Client: The target is a DUF6894 domain-containing protein from an unclassified Bosea.

Target sequence: MARFYFDTDDGTAADADDEGVDFPDRESAKNAAHAILAVMIGEKLPISDNIGLRVVVRDEYGRPFYRAGLNLEGAEIPQA

Starting minibinder: MYYISKDGKYLIFPFRFKFKDKDGKERVEQITFKVPLNDLKTLRRYASSMLRDFRENMSEEDRRKVRRLVIRAFLAMYAFLAQYLANQ

Co-folded model of the target and the binder:
Amino acid sequence: MARFYFDTDDGTAADADDEGVDFPDRESAKNAAHAILAVMIGEKLPISDNIGLRVVVRDEYGRPFYRAGLNLEGAEIPQA
Amino acid sequence: MYYISKDGKYLIFPFRFKFKDKDGKERVEQITFKVPLNDLKTLRRYASSMLRDFRENMSEEDRRKVRRLVIRAFLAMYAFLAQYLANQ
Repeated sequence: MARFYFDTDDGTAADADDEGVDFPDRESAKNAAHAILAVMIGEKLPISDNIGLRVVVRDEYGRPFYRAGLNLEGAEIPQA
Repeated sequence: MYYISKDGKYLIFPFRFKFKDKDGKERVEQITFKVPLNDLKTLRRYASSMLRDFRENMSEEDRRKVRRLVIRAFLAMYAFLAQYLANQ
């Protein structure tokens, strides 16, 4: 068990994690970061076709060791 | 806060949160997650659906606060689930 910190940025606001959450290992913390991206993208859809989401995971010493992100770029395709 | 169902198949999490609606009135809502322990995809779908249901009635500031609370609840559920499965 170690405490991991999950900093998020949805393109309009950054939120640093000052509390942290305990996980058995780094792999489970990385999987949780992916779940955070799913939460963030669900909040943004269907309102926007241009979304940039990022999560940075920090270890028990506060050092970043993993980052993940999602980008959505929607555009109309011109028709003849 | 969260617990395993009596049959051992589900994670149950009653999640309560507060926000002010467009009229400035404080609302308290509760959503209960019931997630199969062998299917984390259901947990992710609940998170997406829940925020959408309430976001039209929230200020931008309150949406950020509730999102943080939801993220923290999901982190706690994932940590619990990871520990539970490691002990099986």

Consultant: All the structures and binding effects we discuss are predicted by computation, not measured.

Client: What does Arg44→Ile do in the binder's first helix?

Consultant: Computed binding goes up sharply, and this mutant becomes the incumbent, the design that further swaps build on. The starting binder has no reliable placement on the target, whereas Ile44 settles against target Ala38 and Val39. That small hydrophobic patch probably suits a compact nonpolar side chain better than a long, charged one.

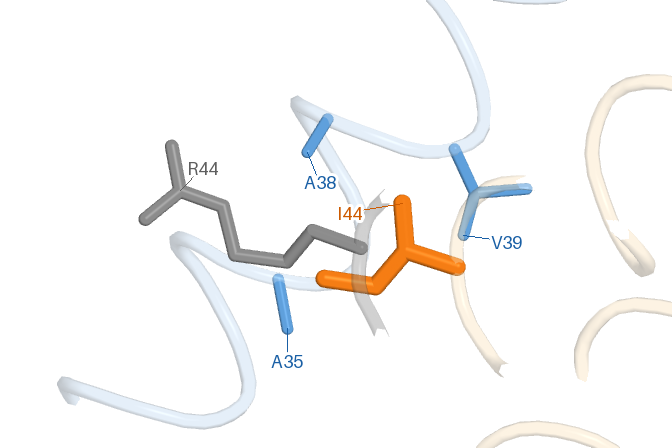
Arg44→Ile near target Ala35, Ala38 and Val39, with the old side chain gray, the new one orange and target residues blue. Only one of the repeated predictions is pictured each time, with dashes for its possible hydrogen bonds; a bond that most other predictions lack is treated as absent in the text.

Client: What about Val28→Asp, Ser48→Ala, Tyr78→Phe and Ala82→Glu?

Consultant: Computed binding stays about level, so the incumbent remains. Ala48 trades serine's hydrogen bond to the target's Val39 backbone for packing. In the second helix, Phe78 keeps tyrosine's contacts with target Phe23, Ala32 and Ala35, suggesting that the ring matters more than the hydroxyl. Glu82 only grazes the target, and Asp28 has no lasting contact.

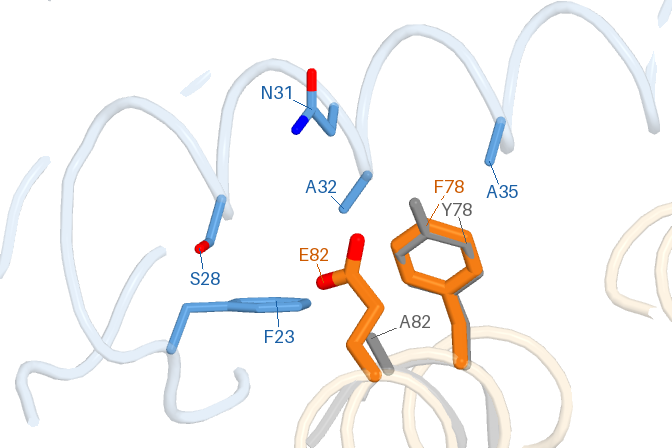
Tyr78→Phe and Ala82→Glu beside target Phe23, Ser28, Asn31, Ala32 and Ala35.

Client: And Arg64→Tyr, Arg67→Lys, Arg68→Lys and Phe74→Lys, all in the second helix?

Consultant: The calculation strongly disfavors them, and they are dropped. No dependable pose remains. In the incumbent, Arg64 touches target Ala13, Arg67 and Arg68 pair with target aspartates, and Phe74 covers target Ala35, Ile36 and Val39. Putting a charge on that hydrophobic patch is plausibly costly, but the swaps cannot be judged separately.

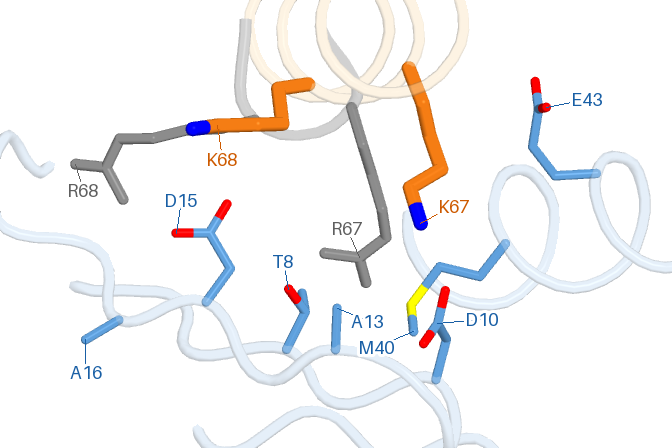
Arg67→Lys and Arg68→Lys near target Thr8, Asp10, Asp15 and Ala16.

Client: How do Arg64→Gln, Ile71→Leu, Ala79→Lys and Leu81→Ile fare?

Consultant: They are favored by the calculation and all carry forward. Where Ala79 reaches only target Phe23, Lys79 lies along Val21, Asp22 and Phe23 and hydrogen-bonds to the Asp22 backbone. The binder's Gln64 and Leu71 touch lightly, Ile81 has no steady partner, and Arg72 gains a salt bridge to target Asp17. Lysine's reach may help, though the credit belongs to the set.

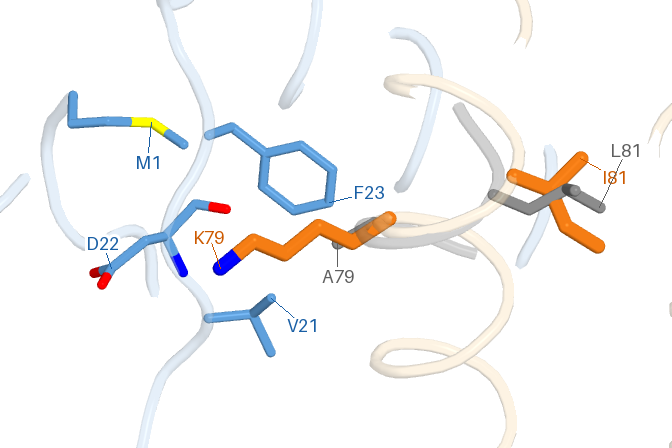
Ala79→Lys and Leu81→Ile with target Met1, Val21, Asp22 and Phe23.

Client: What happens with Phe33→Ile, Leu40→Pro and Phe80→Val?

Consultant: Computed binding goes up, making this the new incumbent. These positions lie in the binder's second strand, first helix and second helix, respectively. None holds a contact with the target before or after, so the contacts do not explain the gain.

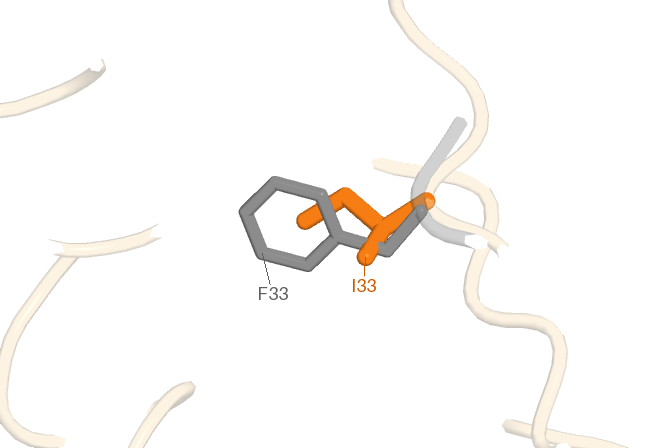
Phe33→Ile, with no target residue close enough to draw.

Client: And Leu71→Tyr alone?

Consultant: This mutant is disfavored by the calculation, so leucine stays. Leu71 just brushes target Thr8 and Val39, while tyrosine presses against Val39 and Met40. Meanwhile, binder Arg52 loses its hydrogen bond to the target's Glu43 backbone. The bulky ring may shift the fit, gaining local packing at a cost elsewhere.

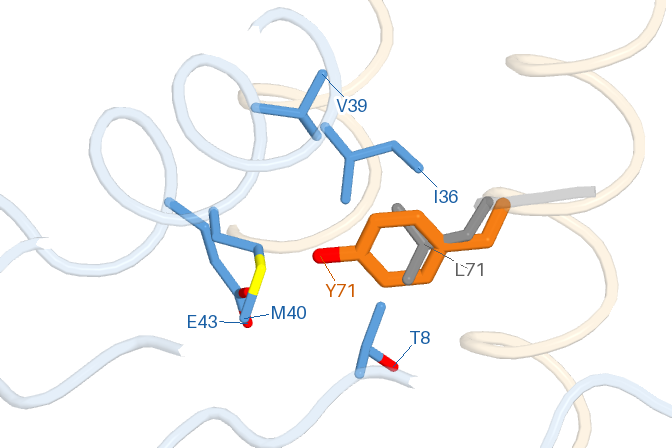
Leu71→Tyr among target Thr8, Ile36, Val39, Met40 and Glu43.

Client: What comes of Arg55→Tyr with Phe74→Ile?

Consultant: Computed binding goes down steeply, and neither is kept. Arg55, in the first helix, makes a salt bridge and a backbone hydrogen bond with target Glu43, whereas tyrosine merely rests against it. Ile74 retains target Ala35 and Val39 but misses Ile36, and binder Arg52 again loses its bond to target Glu43. New packing by binder Ile44 and Leu71 apparently cannot compensate. Either swap could be responsible.

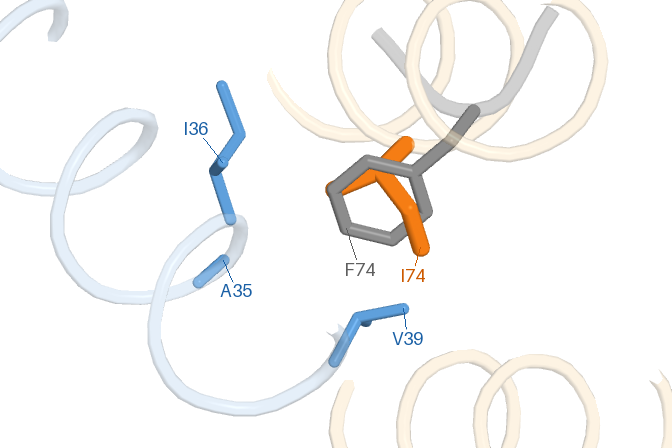
Phe74→Ile beside target Ala35, Ile36 and Val39.

Client: How about Leu51→Asn in the first helix?

Consultant: It is heavily disfavored by the calculation, and the incumbent holds. Leucine lies against target Glu43. Asparagine keeps that contact and adds a hydrogen bond, but binder Arg52 loses its hold on that glutamate's backbone. A new hydrogen bond may not repay the cost of pulling polar groups out of water, especially when a neighboring bond is lost.

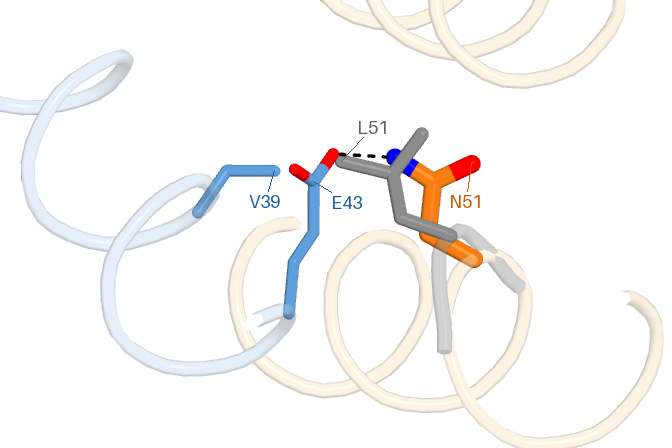
Leu51→Asn next to target Val39 and Glu43.

Client: What about Arg55→Glu plus Arg72→His?

Consultant: Computed binding goes down, so both are discarded. Position 55 now brings a negative charge close to target Glu43, replacing attraction with likely repulsion. In the second helix, His72 hydrogen-bonds to target Asp17 but gives up arginine's salt bridge to target Glu19. Together they seem a poorer match for this acidic surface.

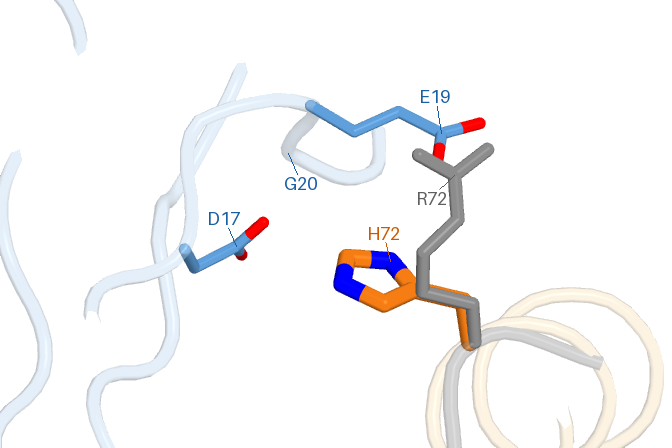
Arg72→His near target Asp17, Glu19 and Gly20.

Client: And Arg67→Gln by itself?

Consultant: The calculation disfavors it, leaving arginine in place. Arg67 hydrogen-bonds to target Thr8 and forms a salt bridge with target Asp10. Glutamine manages only a hydrogen bond to that aspartate, suggesting that this site rewards arginine's charge and reach beyond simple polarity.

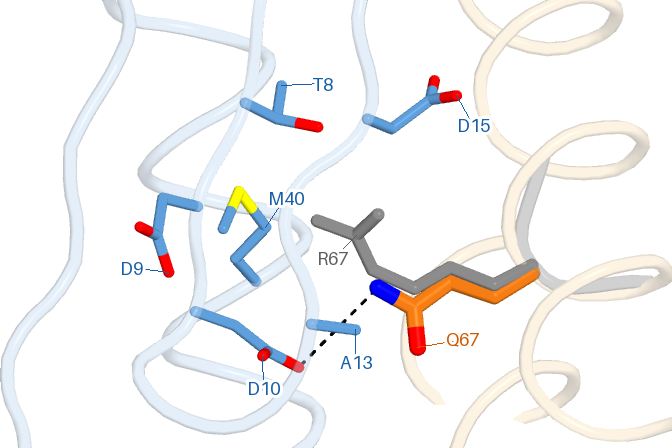
Arg67→Gln with target Thr8, Asp9, Asp10 and Asp15.

Client: What do Met58→Ala and Ala76→Leu do?

Consultant: Computed binding goes up, and both join the incumbent. Ala76, in the second helix, has no steady partner, but leucine reaches target Val21. Binder Arg55 also gains a salt bridge to target Asp10. The added hydrophobic packing is a plausible cause, although the loop swap at 58, which makes no lasting contact either way, could contribute indirectly.

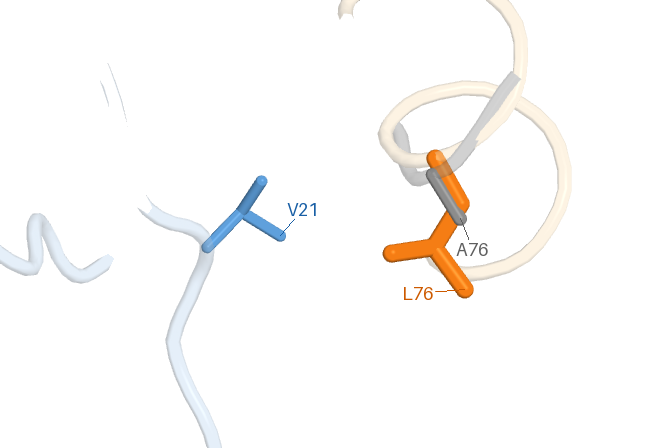
Ala76→Leu beside target Val21.

Client: How about Ser48→Ala, Arg55→Met and Glu56→Ala?

Consultant: The calculation shows no real preference, so the incumbent stays. Met55 gives up salt bridges to target Asp10 and Glu43, Ala48 loses serine's backbone hydrogen bond, and position 56 remains out of contact. Binder Leu71 gains packing against target Val39 and Met40, perhaps offsetting those losses. Arg55 thus appears replaceable, at least in this combination.

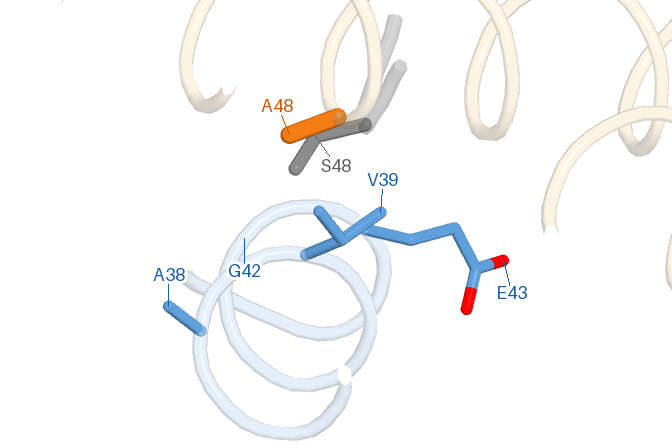
Ser48→Ala near target Ala38, Val39, Gly42 and Glu43.

Client: What is the effect of Arg72→Glu?

Consultant: Computed binding goes down drastically, and the swap is rejected. Arg72 lies against target Glu19, pairs with its charge and hydrogen-bonds to the target's Gly20 backbone. With glutamate there, the binder can no longer be placed reliably. Repulsion from that acidic loop is the likely reason.

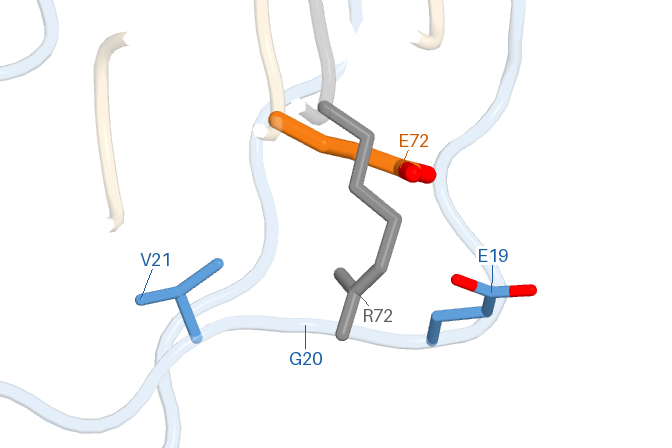
Arg72→Glu, laid onto the incumbent's pose, near target Glu19, Gly20 and Val21.

Client: And Arg55→Asn, Arg68→His, Arg72→Tyr and Lys79→His?

Consultant: That mutant is strongly disfavored by the calculation and is set aside. Its pose is uncertain. The incumbent's arginines at these positions pair with target Asp10, Glu43, Asp15, Asp18 and Glu19, while Lys79 lies along the target strand around Asp22. Removing so much positive charge probably undoes the electrostatic match, though no single swap can be blamed.

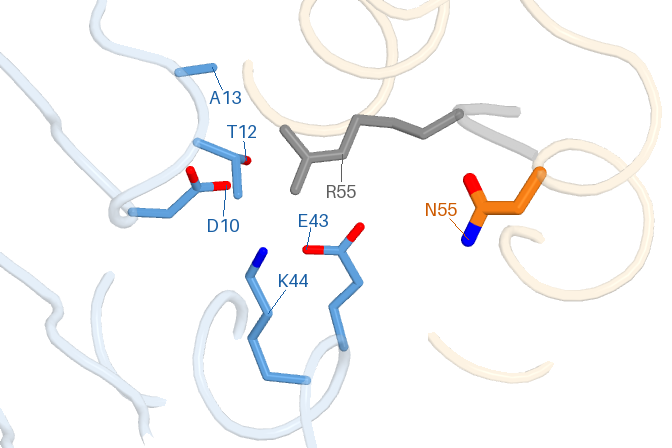
Arg55→Asn, overlaid on the incumbent's pose, with target Asp10, Glu43 and Lys44.

Client: What about Arg55→Phe, Gln64→Glu, Arg67→Leu and Leu76→Tyr?

Consultant: Computed binding goes down a long way, so none carries forward. Without a trustworthy pose, only the old contacts offer clues. Both arginines that pair with target Asp10 become nonpolar, and Gln64, which bonds to the target's Ala14 backbone, turns negative beside an acidic loop. Tyrosine may also fit target Val21 less well than leucine.

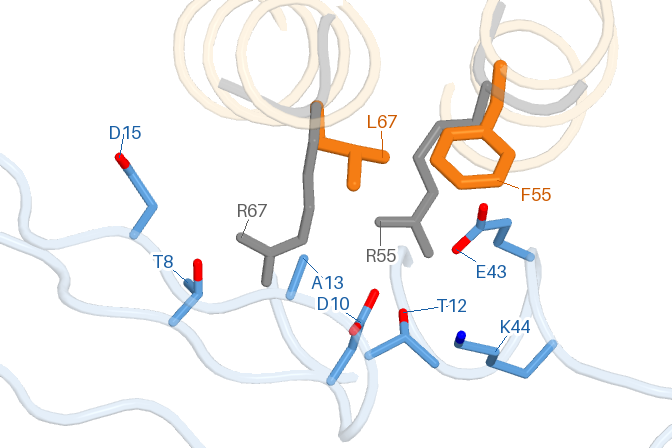
Arg67→Leu and Arg55→Phe, laid onto the incumbent's pose, near target Thr8, Asp10, Asp15 and Glu43.

Client: How do Arg72→His and Lys79→Val compare?

Consultant: Computed binding is essentially unchanged, and the incumbent is retained. His72 still touches target Glu19 but lacks arginine's salt bridge and backbone bond. Val79 reaches only target Phe23, and binder Arg55 loses its pairing with target Asp10. The contacts do not explain why this costs so little, but position 72 seems to tolerate losing its charge better than reversing it.

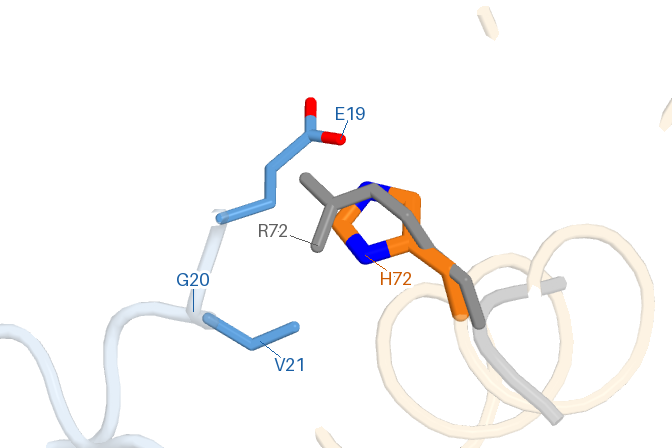
Arg72→His beside target Glu19, Gly20 and Val21.

Client: And Ser48→Arg, Gln64→Phe and Arg72→Leu?

Consultant: The calculation disfavors them by a wide margin, and they are not adopted. Arg48 hydrogen-bonds to the target backbone at Ala38 instead of Val39. Phe64 replaces a bond to the target's Ala14 backbone with packing, and Leu72 merely leans on target Glu19. Binder Arg52 also loses its bonds to the backbone of target Glu43 and Leu45. Crowding at 48 and the loss of polar contacts could both contribute.

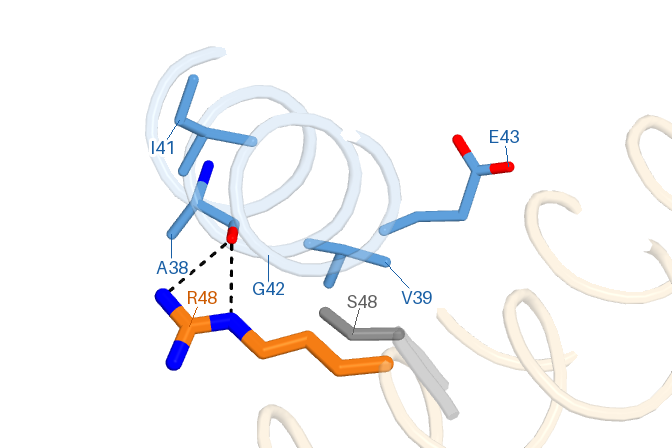
Ser48→Arg among target Ala38, Val39, Ile41, Gly42 and Glu43.

Client: Which design comes out best overall?

Consultant: The incumbent, whose computed binding is far above the start's and whose interface is confidently predicted. It carries Phe33→Ile, Leu40→Pro, Arg44→Ile, Met58→Ala, Arg64→Gln, Ile71→Leu, Ala76→Leu, Ala79→Lys, Phe80→Val and Leu81→Ile.

Its sequence: MYYISKDGKYLIFPFRFKFKDKDGKERVEQITIKVPLNDPKTLIRYASSMLRDFRENASEEDRQKVRRLVLRAFLLMYKVIAQYLANQ

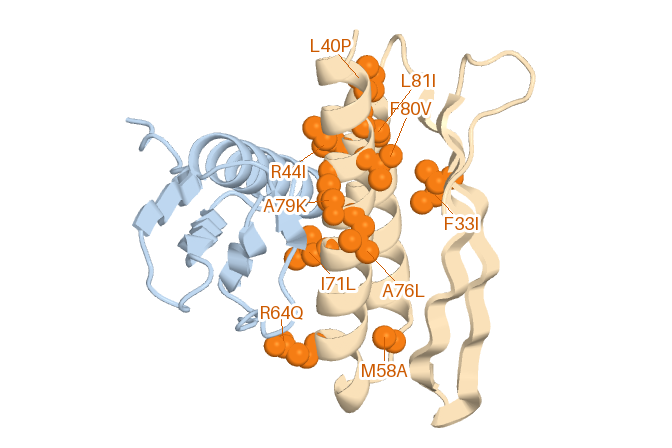
The final complex, with the target pale blue, the binder pale orange and side chains that differ from the start as orange spheres.

Client: So what does this target want from a binder?

Consultant: The predictions favor two helices that combine hydrophobic packing with positive charge. The clearest gain is nonpolar Ile44 against target Ala38 and Val39. Aromatic rings at binder positions 74 and 78 cover the target helix around Ala35, and Leu75 and Leu76 meet target Val21. Leucine is preferred over asparagine at 51 and over tyrosine at 71.

Facing the target's Asp10, Asp15, Asp18 and Glu19, the predictions favor arginines at binder positions 67, 68 and 72, although 68 is never changed alone. Binder Ser48, Arg52 and Gln64 hydrogen-bond to the target backbone. In certain combinations there is room for alanine at 48, methionine at 55, histidine at 72 or valine at 79.

The calculations argue against negative charge at 72, and probably at 55, and against removing several positive charges together. Less certainly, they also discourage a bulky residue at 48 or giving up the ring at 74.